# Editing a minibinder against the proline dehydrogenase transcriptional activator

The target is the proline dehydrogenase transcriptional activator.

Target sequence: MANSHKTDDLDHFDLKILEALSEDGRMSVLQLSKRVGLSKTPCQTRLKRLVDEGYILGFRAVLNPQKLGVDHIAFAEVKLSDTREKALEEFNTAVRKIKEVEECHMIAGAFDYLLKVRTSDIRKYRRVLGEKISSLPSVSNTSTFVVMQSVKETGI

Starting binder: EEEEDEEDVVERKKKKVEYNVAGKLVPAEEEIVVSKKRLPFAGASYQDGKINVYVRAKSKKLAEKYYKEMLEIVLDAAEQIEKARQ

Backbone model:
């Protein structure tokens, strides 16, 4: 019988490893093992398993968008004229391919999707919204709200 | 009705215009506000065959810049939406 409880899938060492790496992804296995109370080998074995089983999706640098010239953010609300499952799947597939769309969420409300779009400037946003988002089949309504200040953001 | 906020407003322009979008006349409501105390805002929508543009800035020059940018954005989006329906 499979045990469906969360604690049976992860023990306290696993949770400590996840917490530590969520704060510092460059922590060495030695540093990690000392932090969580394991020797190096069992810590490394657990880390490999957490990656292999998909608890850790990967490691990447967290980039400073302001220094890289990509700190322009706008939110787009999108409504589709056809919300049958096939139309939603086509939109979802297409929007995943748009590099400038940092986040896309289907929501229950007056519109169907909320997109966070990151570009170098407003002119680039104009092209993304028009050429890549508004041109998709079934898009019937769009609203744009420009981010005037990013108050809390961890990076890209 | 935000009449009490009007005392902080240096300038407010409201207009109703129409734009040619993919061969159709599309009504638009546009509001440009200059206010030193109100937070800046730049937004636009194309919804149910209507355009709305709302901008607020601390200077007339900046408000006009936001307005032009938001109008261009929403006109391009509306054009693409209407072309996809053909």
């Amino acid at each position: 019988m499979a045990n469906s409880h969360k604690t049976d899938d992860l023990d306290h060492f696993d949770l400590k490893i996840l917490e530590a790496l969520s704060e510092d992804g460059r922590m060495s296995v030695l540093q990690l093992s000392k932090r969580v109370g394991l020797s190096k080998t069992p810590c490394q074995t657990r880390l490999k398993r957490l990656v292999d089983e998909g608890y850790i999706l990967g490691f990447r640098a967290v980039l400073n968008p302001q220094k890289l010239g990509v700190d322009h953010i706008a939110f787009a609300e999108v409504k589709l004229s056809d919300t049958r499952e096939k139309a939603l799947e086509e939109f979802n597939t297409a929007v995943r391919k748009i590099k400038e769309v940092e986040e896309c969420h289907m929501i229950a409300g007056a519109f169907d999707y909320l997109l966070k779009v990151r570009t170098s400037d407003i002119r680039k946003y104009r092209r993304v919204l028009g050429e890549k988002i508004s041109s998709l089949p079934s898009v019937s309504n769009t609203s744009t709200f420009v981010v005037m200040q990013s108050v809390k953001e961890t990076g890209i | 009705e935000e009449e009490e906020d009007e005392e902080d407003v240096v300038e407010r322009k409201k207009k109703k215009v129409e734009y040619n979008v993919a061969g159709k006349l599309v009504p638009a409501e546009e509001e440009i506000v200059v206010s030193k105390k109100r937070l800046p805002f730049a937004g636009a929508s194309y919804q149910d065959g209507k355009i709305n543009v709302y901008v607020r800035a601390k200077s007339k020059k900046l408000a006009e810049k936001y307005y032009k940018e938001m109008l261009e954005i929403v006109l391009d989006a509306a054009e693409q939406i209407e072309k996809a329906r053909q």

Every structure and every effect on binding described here is a computational prediction, not a measurement.

## D48F

The first mutant replaces D48, a binder loop residue that makes a backbone hydrogen bond to the target's N141. D48F is predicted to weaken binding. F48 keeps that bond, but its ring finds no new partner, so the cost may come from putting a large hydrophobic group in a loop with nothing to bury it against. The starting design remains the incumbent.

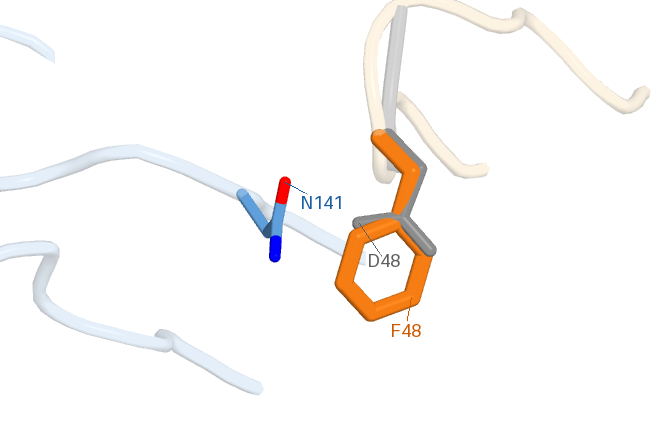
D48F beside N141, with the old side chain in gray, the new one in orange and the target in blue. Each close-up shows one of several predicted models, with close polar atoms joined by dashes; a bond that most other predictions lack is treated as absent in the text.

## D76E and Q80G

Both edits lie on the binder's helix, where D76 forms a salt bridge with the target's R126 and Q80 rests against the target's G130 and S134. Checked in silico, the pair looks like a downgrade, and neither is kept.

E76 preserves the salt bridge but brings its charge close to the target's E131, while G80 only grazes the old partners of the glutamine. The binder's I81 picks up S134, but its A42 and E72 stop packing against the target's V146 and R126, respectively. Charge repulsion, lost packing and glycine's poor helix propensity could each contribute, and this mutant cannot separate them.

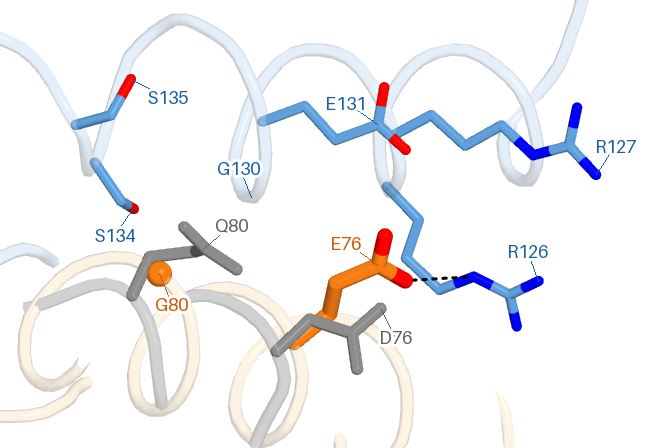
D76E and Q80G, with the target's R126, G130, E131 and S134 among the residues drawn.

## E72Y

One helical turn before D76, the binder's E72 also packs against the target's R126 and forms a salt bridge with it. With E72Y introduced, the predicted affinity holds steady. The tyrosine still lies against R126, though the salt bridge is gone, as is the contact between the binder's M70 and the target's T144. Packing may be enough here while D76 still pairs with the arginine. The incumbent stays.

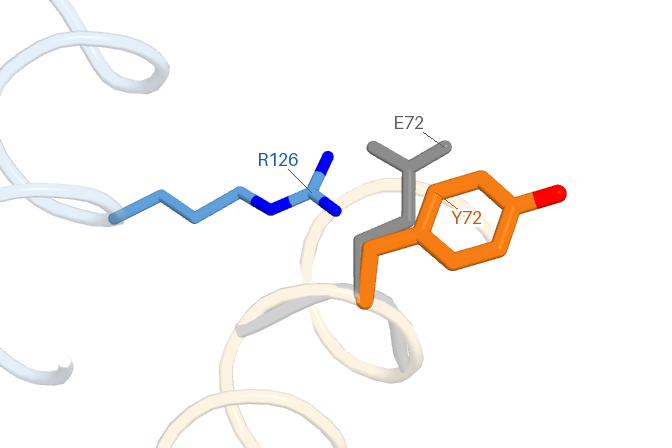
E72Y next to the target's R126.

## S45K and I81V

S45, on the binder's interface strand, touches the target's S143. I81, near the end of the binder's helix, packs against the target's V139, S140 and N141. Together, S45K and I81V weaken binding in the model and are dropped. K45 still touches S143, whereas the shorter V81 no longer reaches N141. That loss is a plausible cause, but the lysine cannot be cleared of blame.

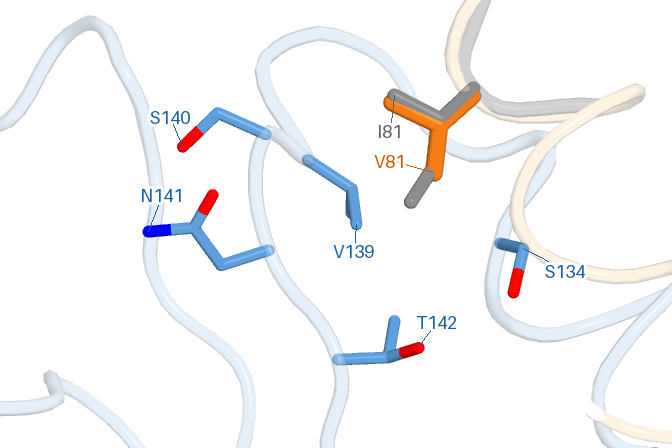
I81V with the target's S134 and V139 through T142.

## G43Q

G43 sits on the same binder strand and makes only glancing contact with the target's T144. In silico, G43Q looks like a wash. The glutamine packs against the target's F145, and the binder's I81 gains a contact with S134. There is evidently room for a side chain here, but filling it brings no clear return, and the incumbent keeps its glycine.

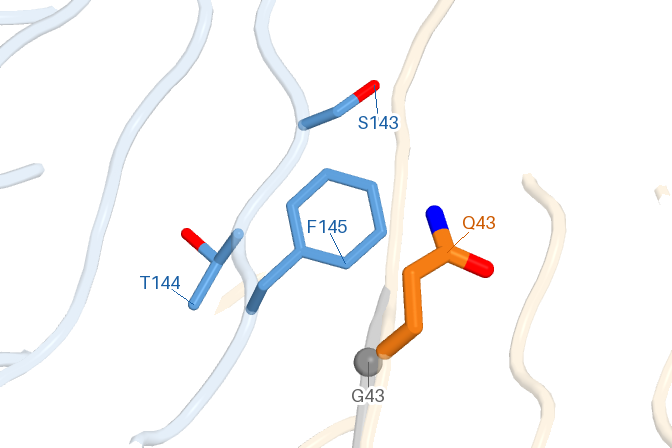
G43Q alongside the target's S143, T144 and F145.

## D48S

This mutant returns to the binder's D48 and its backbone hydrogen bond to the target's N141. With serine in its place, the computed affinity is essentially unchanged, and so is the incumbent. The bond persists, as it does with phenylalanine. Taken together, the two substitutions suggest that the negative charge is dispensable and that a small polar residue suits this loop better than a bulky aromatic one.

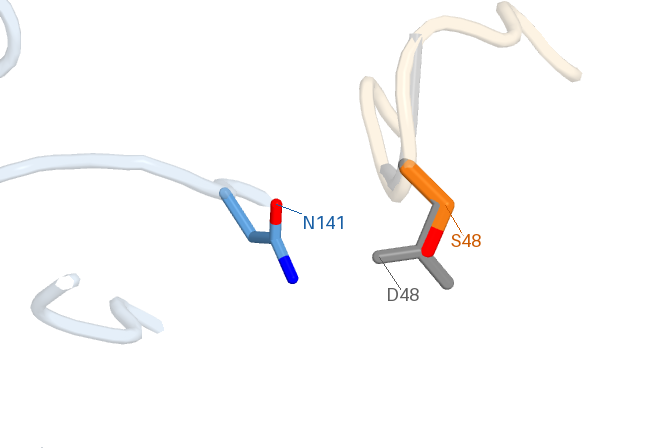
D48S beside the target's N141.

## Q47L

The binder's Q47, at the end of the interface strand, packs against the target's N141. Q47L has no appreciable effect on predicted binding. Leucine keeps N141 and also reaches the target's F111, while the binder's I81 gains T142. One might expect a reward for putting leucine against an aromatic ring, and the contacts do not explain its absence. The edit is not carried forward.

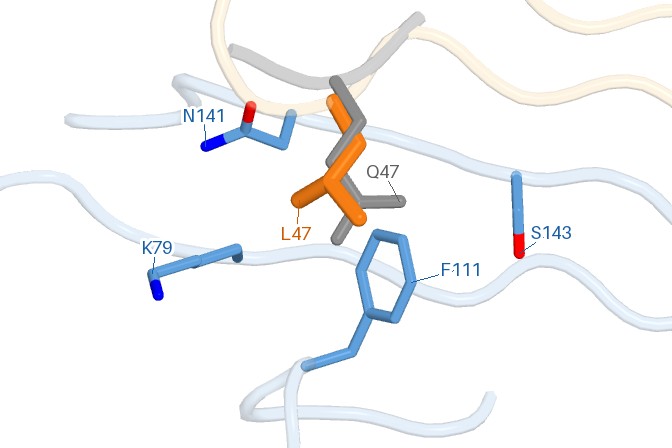
Q47L among the target's K79, F111, N141 and S143.

## A77S

A77 points from the binder's helix toward the target and packs against its L129. Checked in silico, A77S looks like an upgrade, and this mutant becomes the incumbent.

The serine keeps the contact with L129 and adds hydrogen bonds to the target's S134 and T142, one on a helix and the other on a strand. Serine is only a hydroxyl larger than alanine, so it can probably satisfy these polar neighbors without pushing the binder's helix away. Because this is a single edit, the gain can be assigned to it.

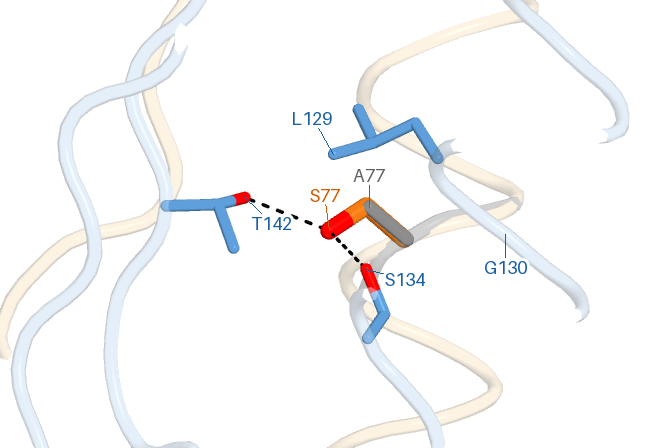
A77S surrounded by the target's L129, G130, S134 and T142.

## E69L

In the binder, which now carries S77, the helix residue E69 packs against the target's I122. With E69L introduced, the predicted affinity falls. The leucine touches both I122 and the target's R123, but the binder's D76 no longer packs against R126. Glutamate may simply be the better neighbor for this arginine-rich stretch, since it offers aliphatic carbons to I122 along with a complementary charge, although it shows no salt bridge of its own. E69 stays.

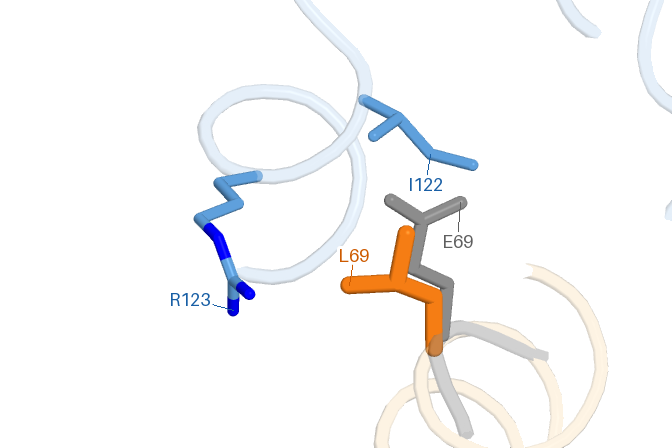
E69L with the target's I122 and R123.

## E2D

E2 lies in a loop at the binder's N terminus and has no lasting contact with the target. E2D leaves modelled binding about where it was. The aspartate makes no steady contact either, as one would expect of an edit that conserves charge away from the interface. The incumbent is unchanged.

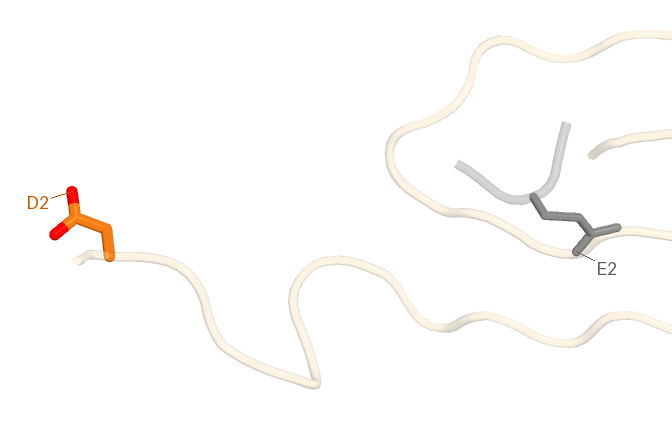
E2D, with the old binder laid onto the new pose and no target residue near enough to draw.

## E64L and I73V

Both positions are on the binder's helix. E64 has no persistent target contact, while I73 packs against the target's I122, Y125 and R126. In silico, the double mutant looks like an improvement, and it takes over as the incumbent, with S77 retained.

V73 keeps the same partners despite being a carbon smaller, and the binder's M70 now packs against I122. L64 remains out of contact. The smaller valine may let the helix settle more comfortably against the target, or leucine may favor the binder's own fold. Neither edit is tested alone, so the credit belongs to the pair.

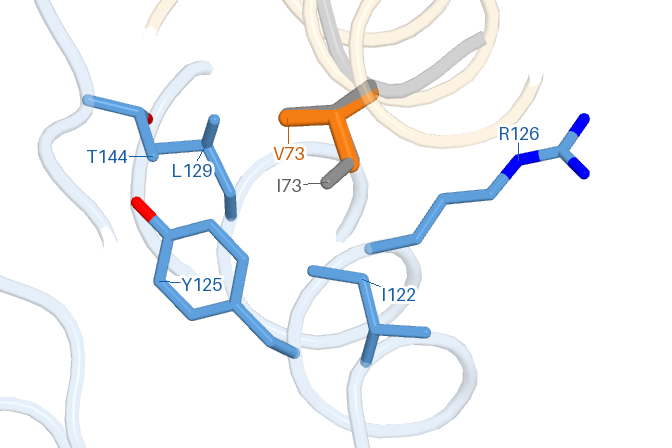
I73V with the target's I122, Y125, R126, L129 and T144.

## Y46L and Q47R

The binder's Y46 pairs with the target's T142 through a backbone hydrogen bond. In the incumbent, the adjacent Q47 packs against the target's N141 and hydrogen-bonds to its S143. With Y46L and Q47R introduced, the computed affinity drops, and both are set aside.

L46 preserves the backbone pairing. R47 keeps the bond to S143 and forms a salt bridge with the target's E77, but neither it nor the binder's I81 now packs against N141. The new salt bridge may not repay that loss, or the tyrosine ring may have been supporting the binder's own structure.

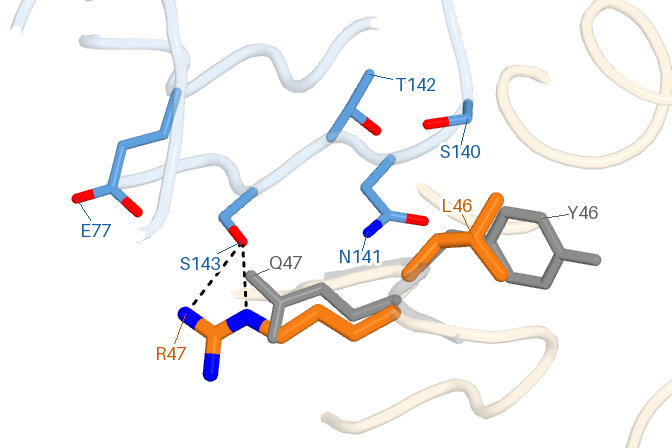
Y46L and Q47R with the target's E77 and S140 through S143.

## Y66R

Y66, on the binder's helix, packs against M148 in a loop of the target. Y66R is predicted to weaken binding severely and is not kept. The arginine hardly touches M148, and the binder's M70 trades the target's I122 for T144. Methionine sulfur and its flanking carbons pack well against aromatic rings, and a flexible, charged side chain is probably a poor substitute for that flat surface.

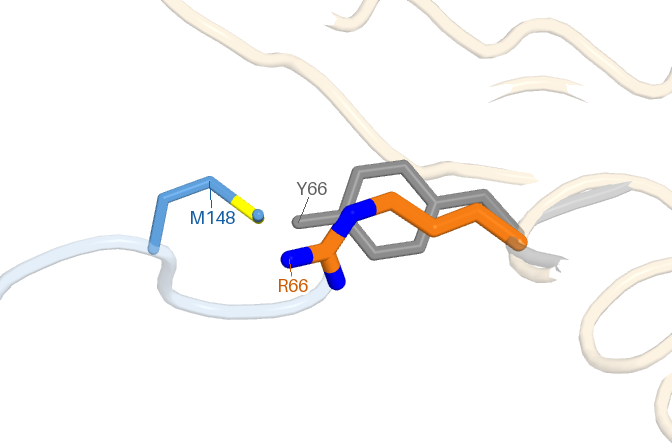
Y66R beside the target's M148.

## Y66V

This mutant puts a small hydrophobic residue in place of the same binder tyrosine, the one resting on the target's M148. Checked in silico, Y66V looks like a major downgrade, and the incumbent keeps Y66. Valine makes no steady target contact, and the binder's M70 again moves from I122 to T144. Neither arginine's length nor valine's hydrophobicity is enough, which suggests that the position needs a broad side chain able to cover M148.

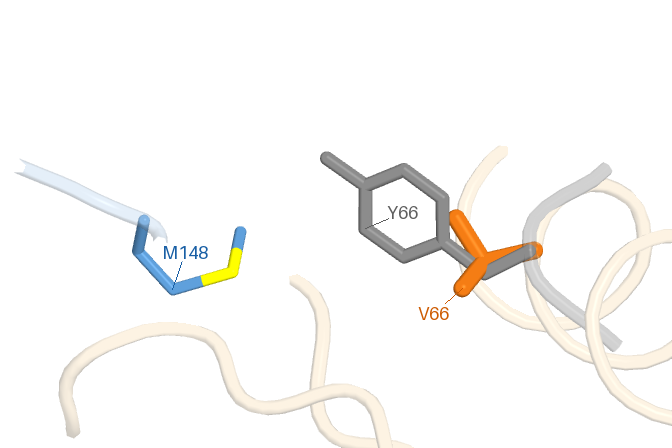
Y66V beside the target's M148.

## V10I

V10 belongs to the binder's first strand and has no consistent contact with the target. With V10I introduced, the predicted affinity stays about the same. The isoleucine also stays clear of the target, and the binder appears to accommodate the extra carbon. The edit is not adopted.

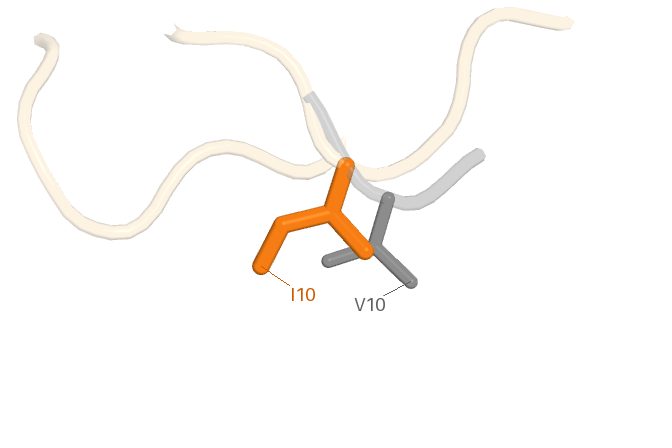
V10I, with no target residue close enough to be drawn.

## The final design

The best design overall carries E64L, I73V and A77S. It is predicted to bind better than the starting design, and its interface is modelled with confidence.

Final binder: EEEEDEEDVVERKKKKVEYNVAGKLVPAEEEIVVSKKRLPFAGASYQDGKINVYVRAKSKKLALKYYKEMLEVVLDSAEQIEKARQ

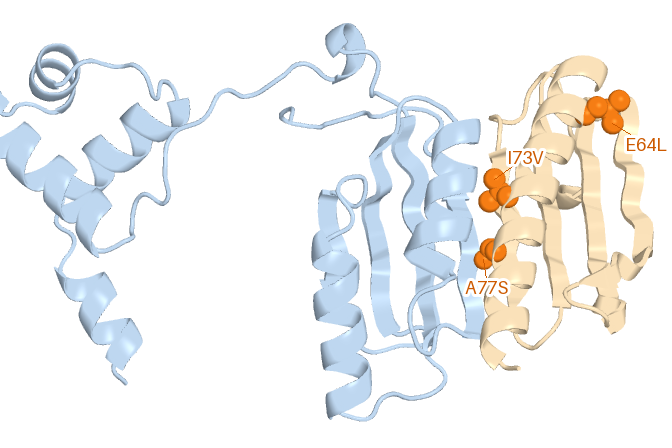
The final complex, with the target in pale blue, the binder in pale orange and the side chains that differ from the start as orange spheres.

## What this target wants from a binder

The predictions favor a binder that extends the target's sheet with a strand and lays a helix alongside. The binder's A42, A44 and Y46 pair through their backbones with the target's V146, T144 and T142, while its P40 and F41 cover the target's M148 and F145. These pairings persist throughout, though their necessity is not tested.

On the binder's helix, the strongest preference is at position 66, where tyrosine against the target's M148 far outperforms arginine or valine. M70 and V73 supply hydrophobic packing around the target's I122, with the valine favored in combination with L64. Position 77 does best with serine, small enough to sit by the target's L129 and able to hydrogen-bond to S134 and T142. Facing the target's arginines, the models favor keeping E69 and D76, while position 72 tolerates tyrosine. Q80 and I81 are best left at full length, although the evidence for them and for D76 comes from paired edits.

The predictions argue against a bulky aromatic at binder position 48, leucine at 69, and the combination of L46 with R47. An added contact is not enough in itself, since reaching the target's F111 or F145 with a new side chain brings no clear gain in predicted binding.